The target was a phosphoribosyltransferase domain-containing protein from a Candidatus Pacearchaeota archaeon, or possibly one domain of it.

Target sequence: MDFPEEFIRRGQFKLHSGDLSNKLYDVNSMLTNEQWFDFIKVGIPLGDYTYVGIATAGAIIASHFKPYAMVKDKELKGEVLGRYVLIDDVCTTERSLRDAIKIIGRLPEHIFVVVDRRTSKDLGINALFEV

The binder was a 74-residue minibinder that faced it with two helices.

Starting sequence: MPTIEDLDEQIEELVERLQELRRELRRLARRMRRGKGGDDEADEERYRELIREYDRYHDRLGELLLEKTRKERQ

This is the structural model for those sequences.
């Protein structure tokens, strides 16, 4: 399924990897649309999990689930009890995901991202959009 | 030819249906983890069927949202 054009920002952007890109997938703006946010929320596995979001968009999404925790500035905020779901907005290199897993100290039951733009797919990720 | 109002109604119905399916999947998954006896294969087949139904409805919801977005740009 194609990522909605109204949330694609075009220009010259430096990705986390250092590569240049002419597209930015603006998940933060997407979360301000109630129906698109509903689409994202119902895509996340329900269960007896702690929902852990990577700041900022991942944390916004995760905060709608209970129990909730956040990774921000390389720190875990809140508690991760039992199994957990790790949530992020855009994945390019898996670096943010791997850093969060290291901080938490164990693997998540599920990894969810809104946009998967990975070129190398080492982690199992559930994604709404692959680009 | 659906209007934006028609799309909004369909979107609401799909969200509600998906939330119901999520609850059913959660309940079934819990039963299967505690399951004893010889019907585990039937439970696994039912779970896979529910997942396929969920994926179809979730994909349809995304398609309706994209269609609505295109109409709003006019």
């Amino acid at each position: 399924m194609d990522f909605p054009e109204e949330f694609i920002r075009r220009g010259q952007f430096k990705l986390h990897s250092g590569d240049l890109s002419n597209k930015l997938y603006d998940v933060n703006s997407m979360l301000t649309n109630e129906q698109w946010f509903d689409f994202i929320k119902v895509g996340i596995p329900l269960g007896d999990y702690t929902y852990v979001g990577i700041a900022t968009a991942g944390a916004i999404i995760a905060s709608h689930f209970k129990p909730y925790a956040m990774v921000k500035d390389k720190e875990l905020k809140g508690e991760v009890l039992g199994r957990y779901v790790l949530i992020d907005d855009v994945c390019t290199t898996e670096r943010s995901l791997r850093d969060a897993i290291k901080i938490i100290g164990r693997l998540p039951e599920h990894i969810f991202v809104v946009v998967d733009r990975r070129t190398s797919k080492d982690l199992g990720i559930n994604a709404l959009f692959e680009v | 030819m659906p209007t934006i109002e028609d799309l909004d109604e369909q979107i609401e119905e799909l969200v509600e249906r998906l939330q119901e399916l999520r609850r059913e999947l959660r309940r079934l998954a819990r039963r299967m983890r505690r399951g004893k006896g010889g019907d585990d294969e039937a439970d696994e087949e039912r779970y896979r069927e529910l997942i396929r139904e969920y994926d179809r409805y979730h994909d349809r919801l995304g398609e309706l949202l994209l269609e609505k977005t295109r109409k709003e740009r006019q």

The site ran along a target helix bearing Q35, W36, D38, F39, V42 and G43, continued into the loop from I44 to D48, and took in R83 and the target's N-terminal residues. Nothing was measured in a lab: all structures were computed, and each effect was judged from a model's assessment of the interface.

## Variant 1

The first variant changed the binder's D to L at position 8 and R to Y at position 22, both on the first helix. D8 had hydrogen-bonded to target Q35, and R22 to the backbone of target V42 and I44. Predicted binding was sharply reduced, and the model could not place the binder reliably. Lost hydrogen bonds at either position may have been responsible.

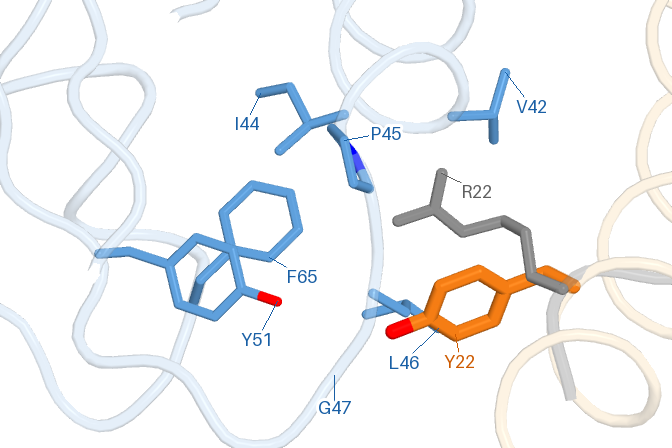
R to Y at position 22, overlaid on the earlier pose near target V42, I44 and L46, with the old side chain gray, the new one orange and target residues blue. These views use one predicted model apiece and draw its polar contacts as dashes; a bond that most other predictions lack is treated as absent in the text.

## Variant 2

On the second helix, T to A at position 69 trimmed a side chain that rested against target E6. The design was far less likely to bind, by the model. Its placement was uncertain, suggesting that the starting interface depended on this threonine.

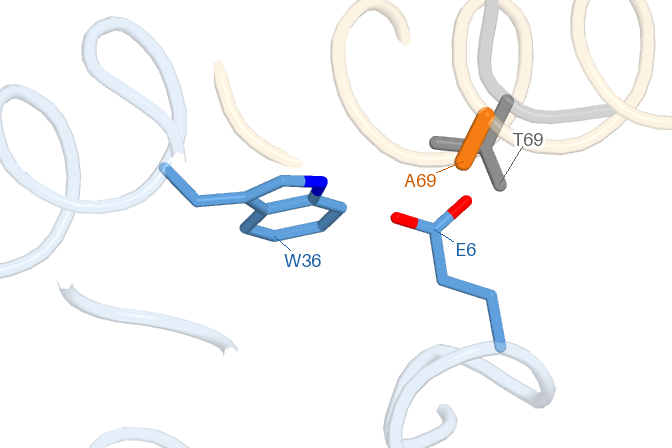
T to A at position 69, overlaid on the earlier pose beside target E6 and W36.

## Variant 3

D to N at position 8 took the charge off a hydrogen-bond partner of target Q35. Predicted binding was essentially unchanged. Asparagine made the same bond, so the charge seemed dispensable. The starting design remained the current lead.

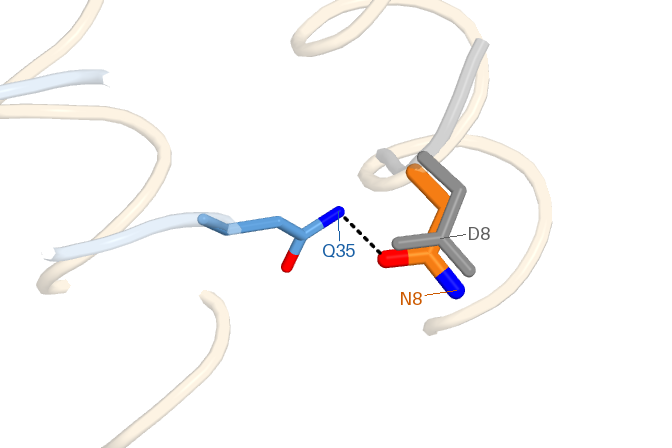
D to N at position 8, beside target Q35.

## Variant 4

Next came R to Q at position 22, where arginine had bonded to the target backbone and lain against V42 and L46. Predicted binding was reduced. Glutamine kept the packing but bonded to the backbone of target K41 instead of V42 and I44, perhaps a poorer anchor.

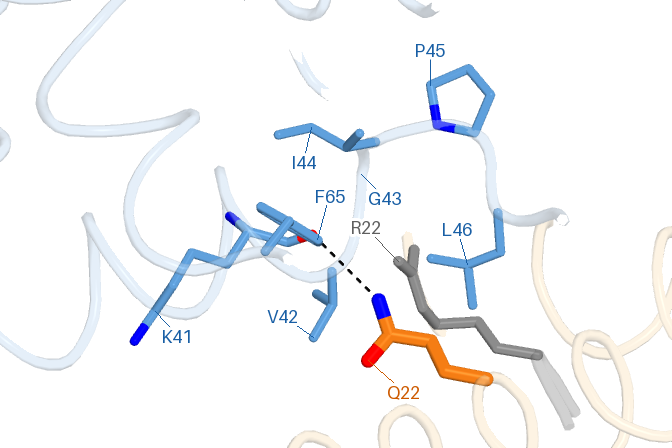
R to Q at position 22, with target K41 through L46.

## Variant 5

This variant paired Q to R at position 10 with R to V at position 22. Q10 had no lasting target contact, whereas R22 held the target backbone. By the model, binding became much less likely, and no dependable arrangement emerged. Valine's side chain cannot hydrogen-bond, a plausible cause, although the mutations were not separated.

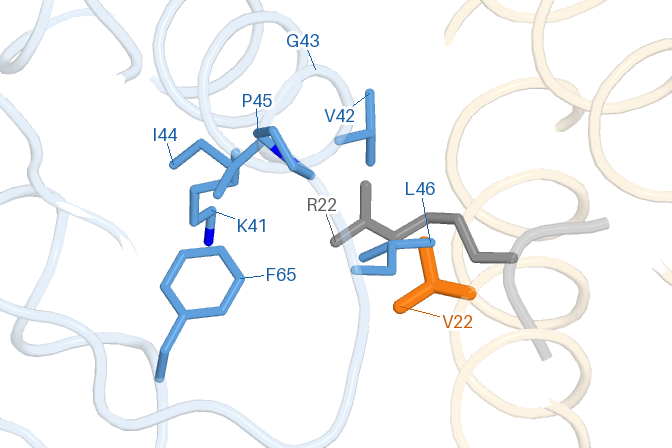
R to V at position 22, near target V42, I44 and L46.

## Variant 6

G to V at position 62 came with T to Q at position 69, both on the second helix. G62 had grazed target M1, W36 and F39, and T69 had met target E6. Predicted binding fell steeply, leaving no trustworthy complex. Either larger side chain might have crowded the interface.

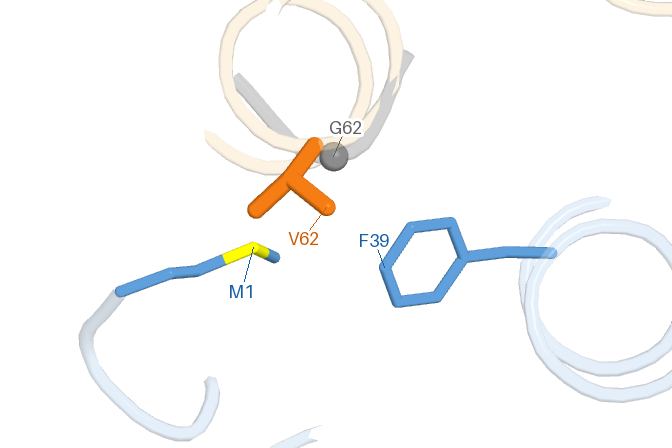
G to V at position 62, overlaid on the earlier pose by target M1 and F39.

## Variant 7

The first helix received L to F at position 18 and R to K at position 26. L18 had leaned on target V42, while R26 skimmed target G47. The pair reduced predicted binding. F18 still met V42 and K26 brushed target L46, but binder R22 lost its packing with V42 and its bond to I44. The bulky ring may have displaced it.

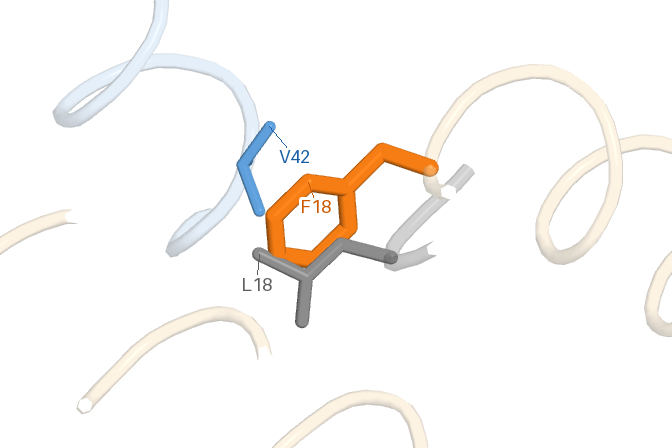
L to F at position 18, beside target V42.

## Variant 8

R to Q at position 22 returned, alongside Y to R at position 54 on the second helix. Both old residues had hydrogen-bonded to the backbone of target V42, and R22 also to that of I44. This design was far more likely to bind, by the model, and became the current lead with both mutations.

Q22 now bonded to V42 and I44, while R54 only grazed target V42 and G43. Elsewhere, binder R26 settled against target L46, binder R33 met target R83, and binder T69 gained a hydrogen bond to target E6. Since Q22 alone had hurt, replacing Y54 made the difference in this pairing, possibly by leaving the V42 backbone free for glutamine. R54 was never tried alone.

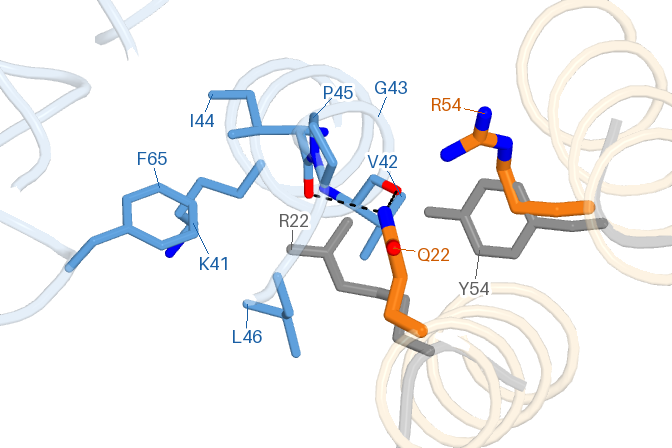
R to Q at position 22 and Y to R at position 54, with target K41 through L46.

## Variant 9

R to A at position 26 shortened a side chain that lay across target L46 and G47. Predicted binding improved, and the mutation was carried into the current lead. Alanine still touched L46, though binder H58 lost contact with target G43. A methyl group may have suited this hydrophobic spot better than a long, flexible, charged chain.

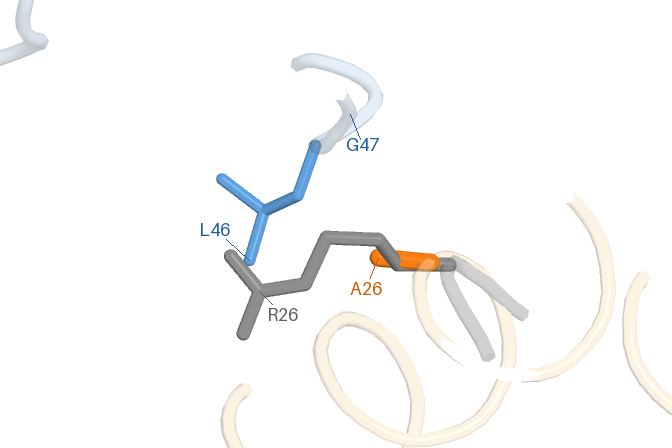
R to A at position 26, with target L46 and G47.

## Variant 10

V to L at position 15 enlarged a first-helix residue resting on target D38. The model rated binding about as likely as before, and the mutation was not kept. Leucine also reached target V42, but binder T69 lost its bond to target E6, so gain and loss may have cancelled.

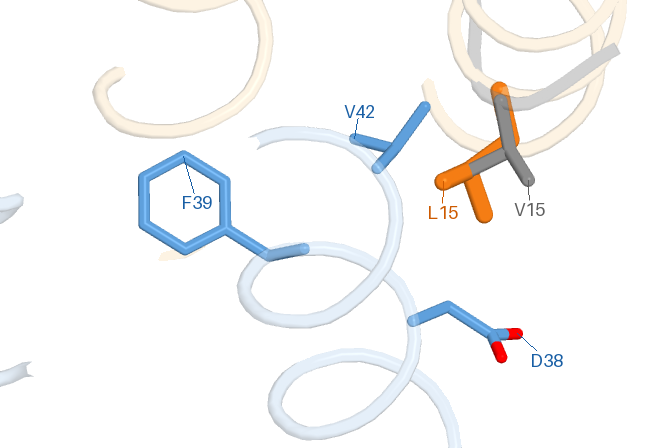
V to L at position 15, near target D38, F39 and V42.

## Variant 11

Here L to F at position 18 joined L to Q at position 65. L18 had touched target V42, and L65, on the second helix, had nestled among target Q35, W36 and F39. Predicted binding was greatly reduced, with no reliable placement. A polar amide probably suited that aromatic patch poorly, though F18 may have contributed.

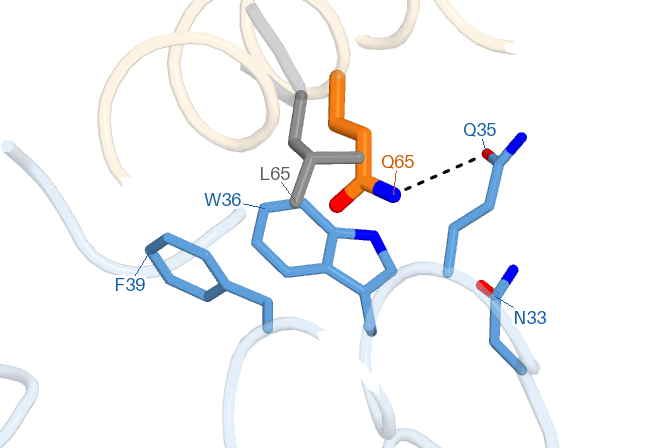
L to Q at position 65, with target Q35, W36 and F39.

## Variant 12

G to V at position 62 was now tried alone, where glycine lay just within reach of target M1, W36 and F39. It left the design far less likely to bind, by the model, which found no convincing fit. The helix probably passed too close to the target to accept a branched side chain.

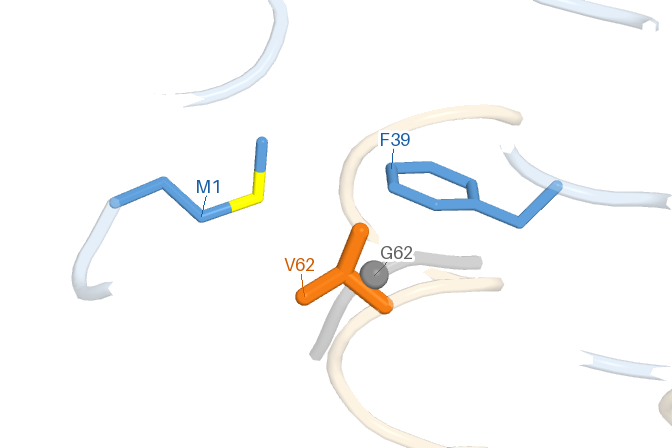
G to V at position 62, beside target M1 and F39.

## Variant 13

L to M at position 65 was combined with T to A at position 69. L65 had covered target Q35, W36 and F39, and T69 had bonded to target E6. Predicted binding was about unchanged, and neither mutation was retained. Methionine kept Q35 and W36, while alanine scarcely reached E6. The same alanine had been very costly in variant 2, so perhaps the current lead relied less on threonine, or methionine compensated.

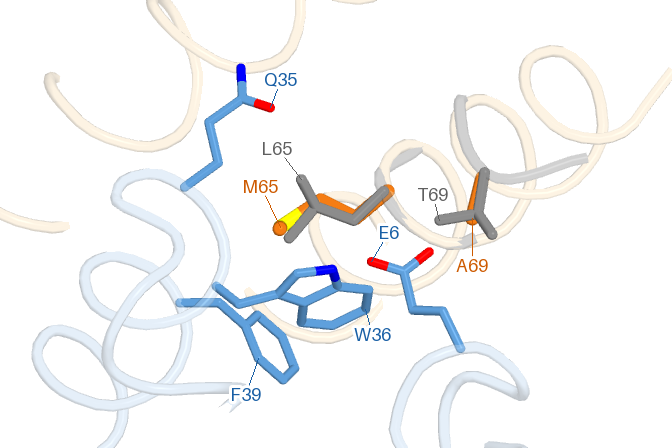
L to M at position 65 and T to A at position 69, with target E6, Q35, W36 and F39.

## Variant 14

L to N at position 66 replaced a second-helix leucine that sat against target M1, P4 and W36. Binding became less likely, by the model. Asparagine retained only W36, suggesting that this nonpolar cluster needed a hydrophobic partner.

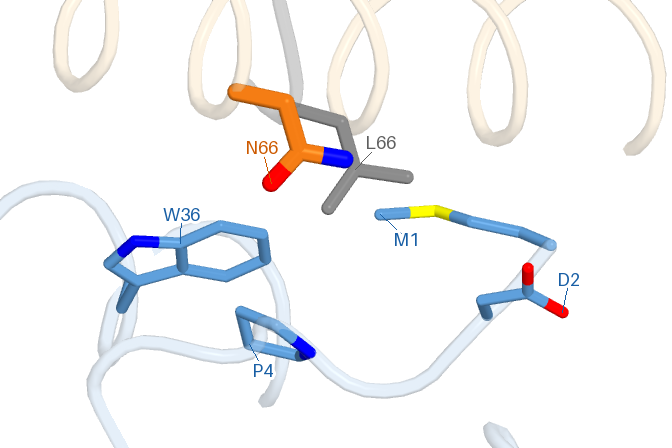
L to N at position 66, near target M1, P4 and W36.

## Variant 15

L to V at position 61 accompanied L to S at position 66. L61 had rested on target F39, and L66 on target M1, P4 and W36. Together they reduced predicted binding. Valine kept F39, but serine only brushed M1 and W36, and binder V15 left target D38. Thinner hydrophobic packing was the likely cost.

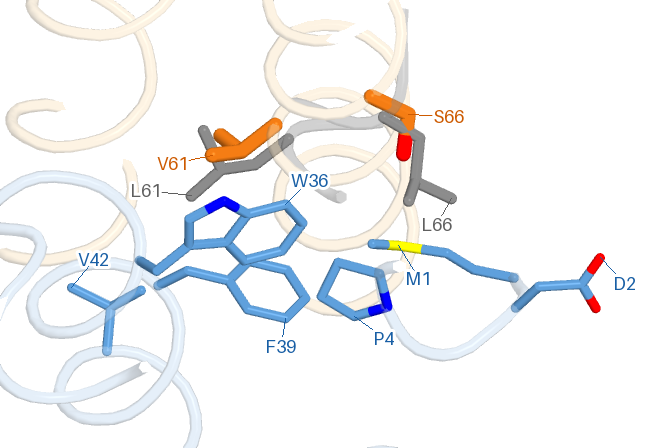
L to V at position 61 and L to S at position 66, with target M1, P4, W36 and F39.

## Variant 16

L to R at position 18 put a charge where leucine had met target V42. The reduction in predicted binding was large. Arginine still touched V42, and binder H58 and T69 gained contacts, but binder Q22 lost its backbone bonds and V15 lost target D38. The long side chain apparently unsettled its neighbours on the first helix.

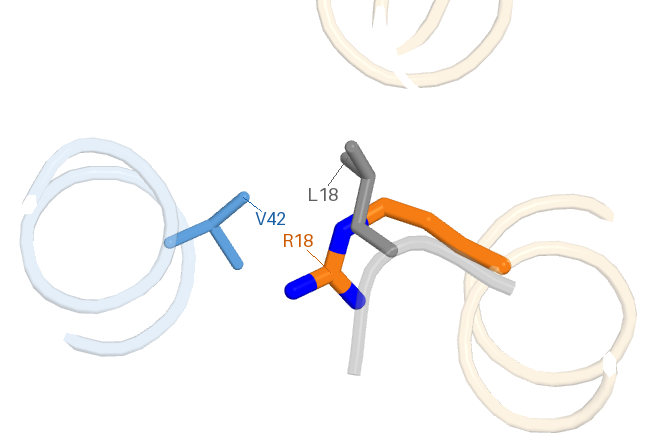
L to R at position 18, beside target V42.

## Variant 17

Q to R at position 19, on the first helix, was paired with G to V at position 62. Q19 had lightly touched target V42, as G62 had target M1, W36 and F39. By the model, the design was much less likely to bind. R19 formed a salt bridge with target D38, and V62 pressed against its target neighbours. However, binder R30 lost its salt bridge to target D48, H58 its bond to the target F39 backbone, and L66 its contact with target M1. Valine may have wedged the surfaces apart, consistent with variant 12.

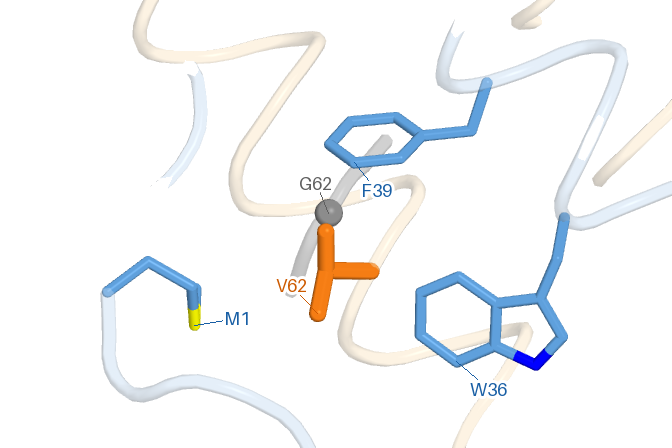
G to V at position 62, with target M1, W36 and F39.

## Variant 18

This variant made Q to L at position 22 and A to I at position 26. Both old residues had touched target L46, and Q22 also held the target backbone. Predicted binding was strongly reduced. Both replacements met L46, and L22 reached target V42, but the bridge from binder R30 to target D48 disappeared. Added hydrophobic bulk seemingly could not replace glutamine's hydrogen bonds, although I26 may share the blame.

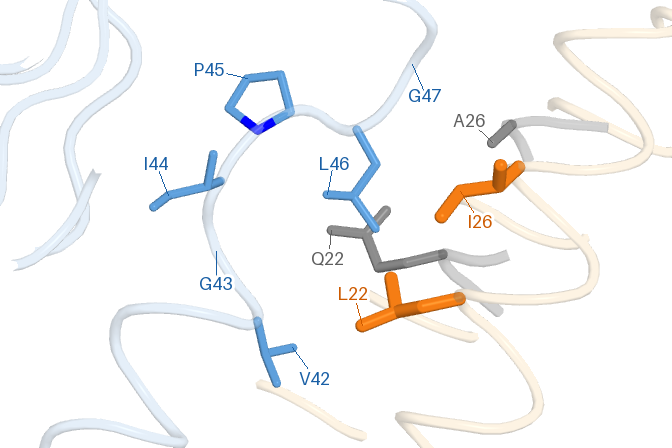
Q to L at position 22 and A to I at position 26, with target V42 through G47.

## Variant 19

L to I at position 61 shifted the branch point of a side chain lying on target F39. The design was less likely to bind, by the model. Isoleucine still met F39, and binder Q19 gained contact with target V42, so the contacts did not explain the decline.

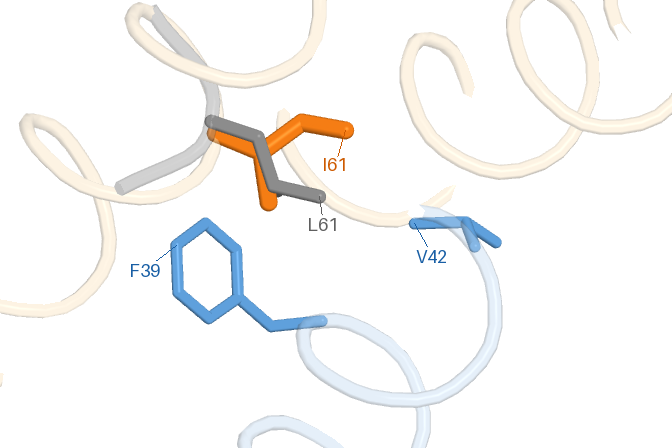
L to I at position 61, near target F39 and V42.

## What the predictions favored

The best design overall was variant 9, carrying R to Q at position 22, R to A at position 26 and Y to R at position 54.

Final sequence: MPTIEDLDEQIEELVERLQELQRELARLARRMRRGKGGDDEADEERYRELIRERDRYHDRLGELLLEKTRKERQ

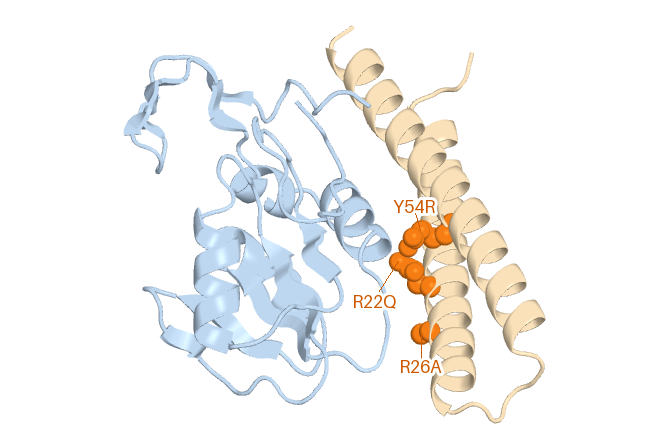
The whole final complex, with the target pale blue, the binder pale orange and side chains that differ from the start as orange spheres.

On the binder's second helix, the predictions favored leucines at 61, 65 and 66 against the target patch of M1, P4, W36 and F39, with glycine at 62 and H58 bonding to the F39 backbone. On the first helix, they favored leucine at 18 against target V42, a small alanine at 26 against target L46, and glutamine at 22 bonding to the target backbone, provided arginine replaced tyrosine at 54. Polar contacts lined the edges: binder D8 and K68 with target Q35, T69 with target E6, and R30 and R33 with target D48.

By the model, the things to avoid were valine at 62, arginine at 18, isoleucine at 61 and small polar residues at 66. Every variant with a hydrophobic or aromatic residue at 22 also fared badly, though each carried a second mutation. New contacts did not improve predicted binding when the hydrogen bonds to the target backbone were lost along the way.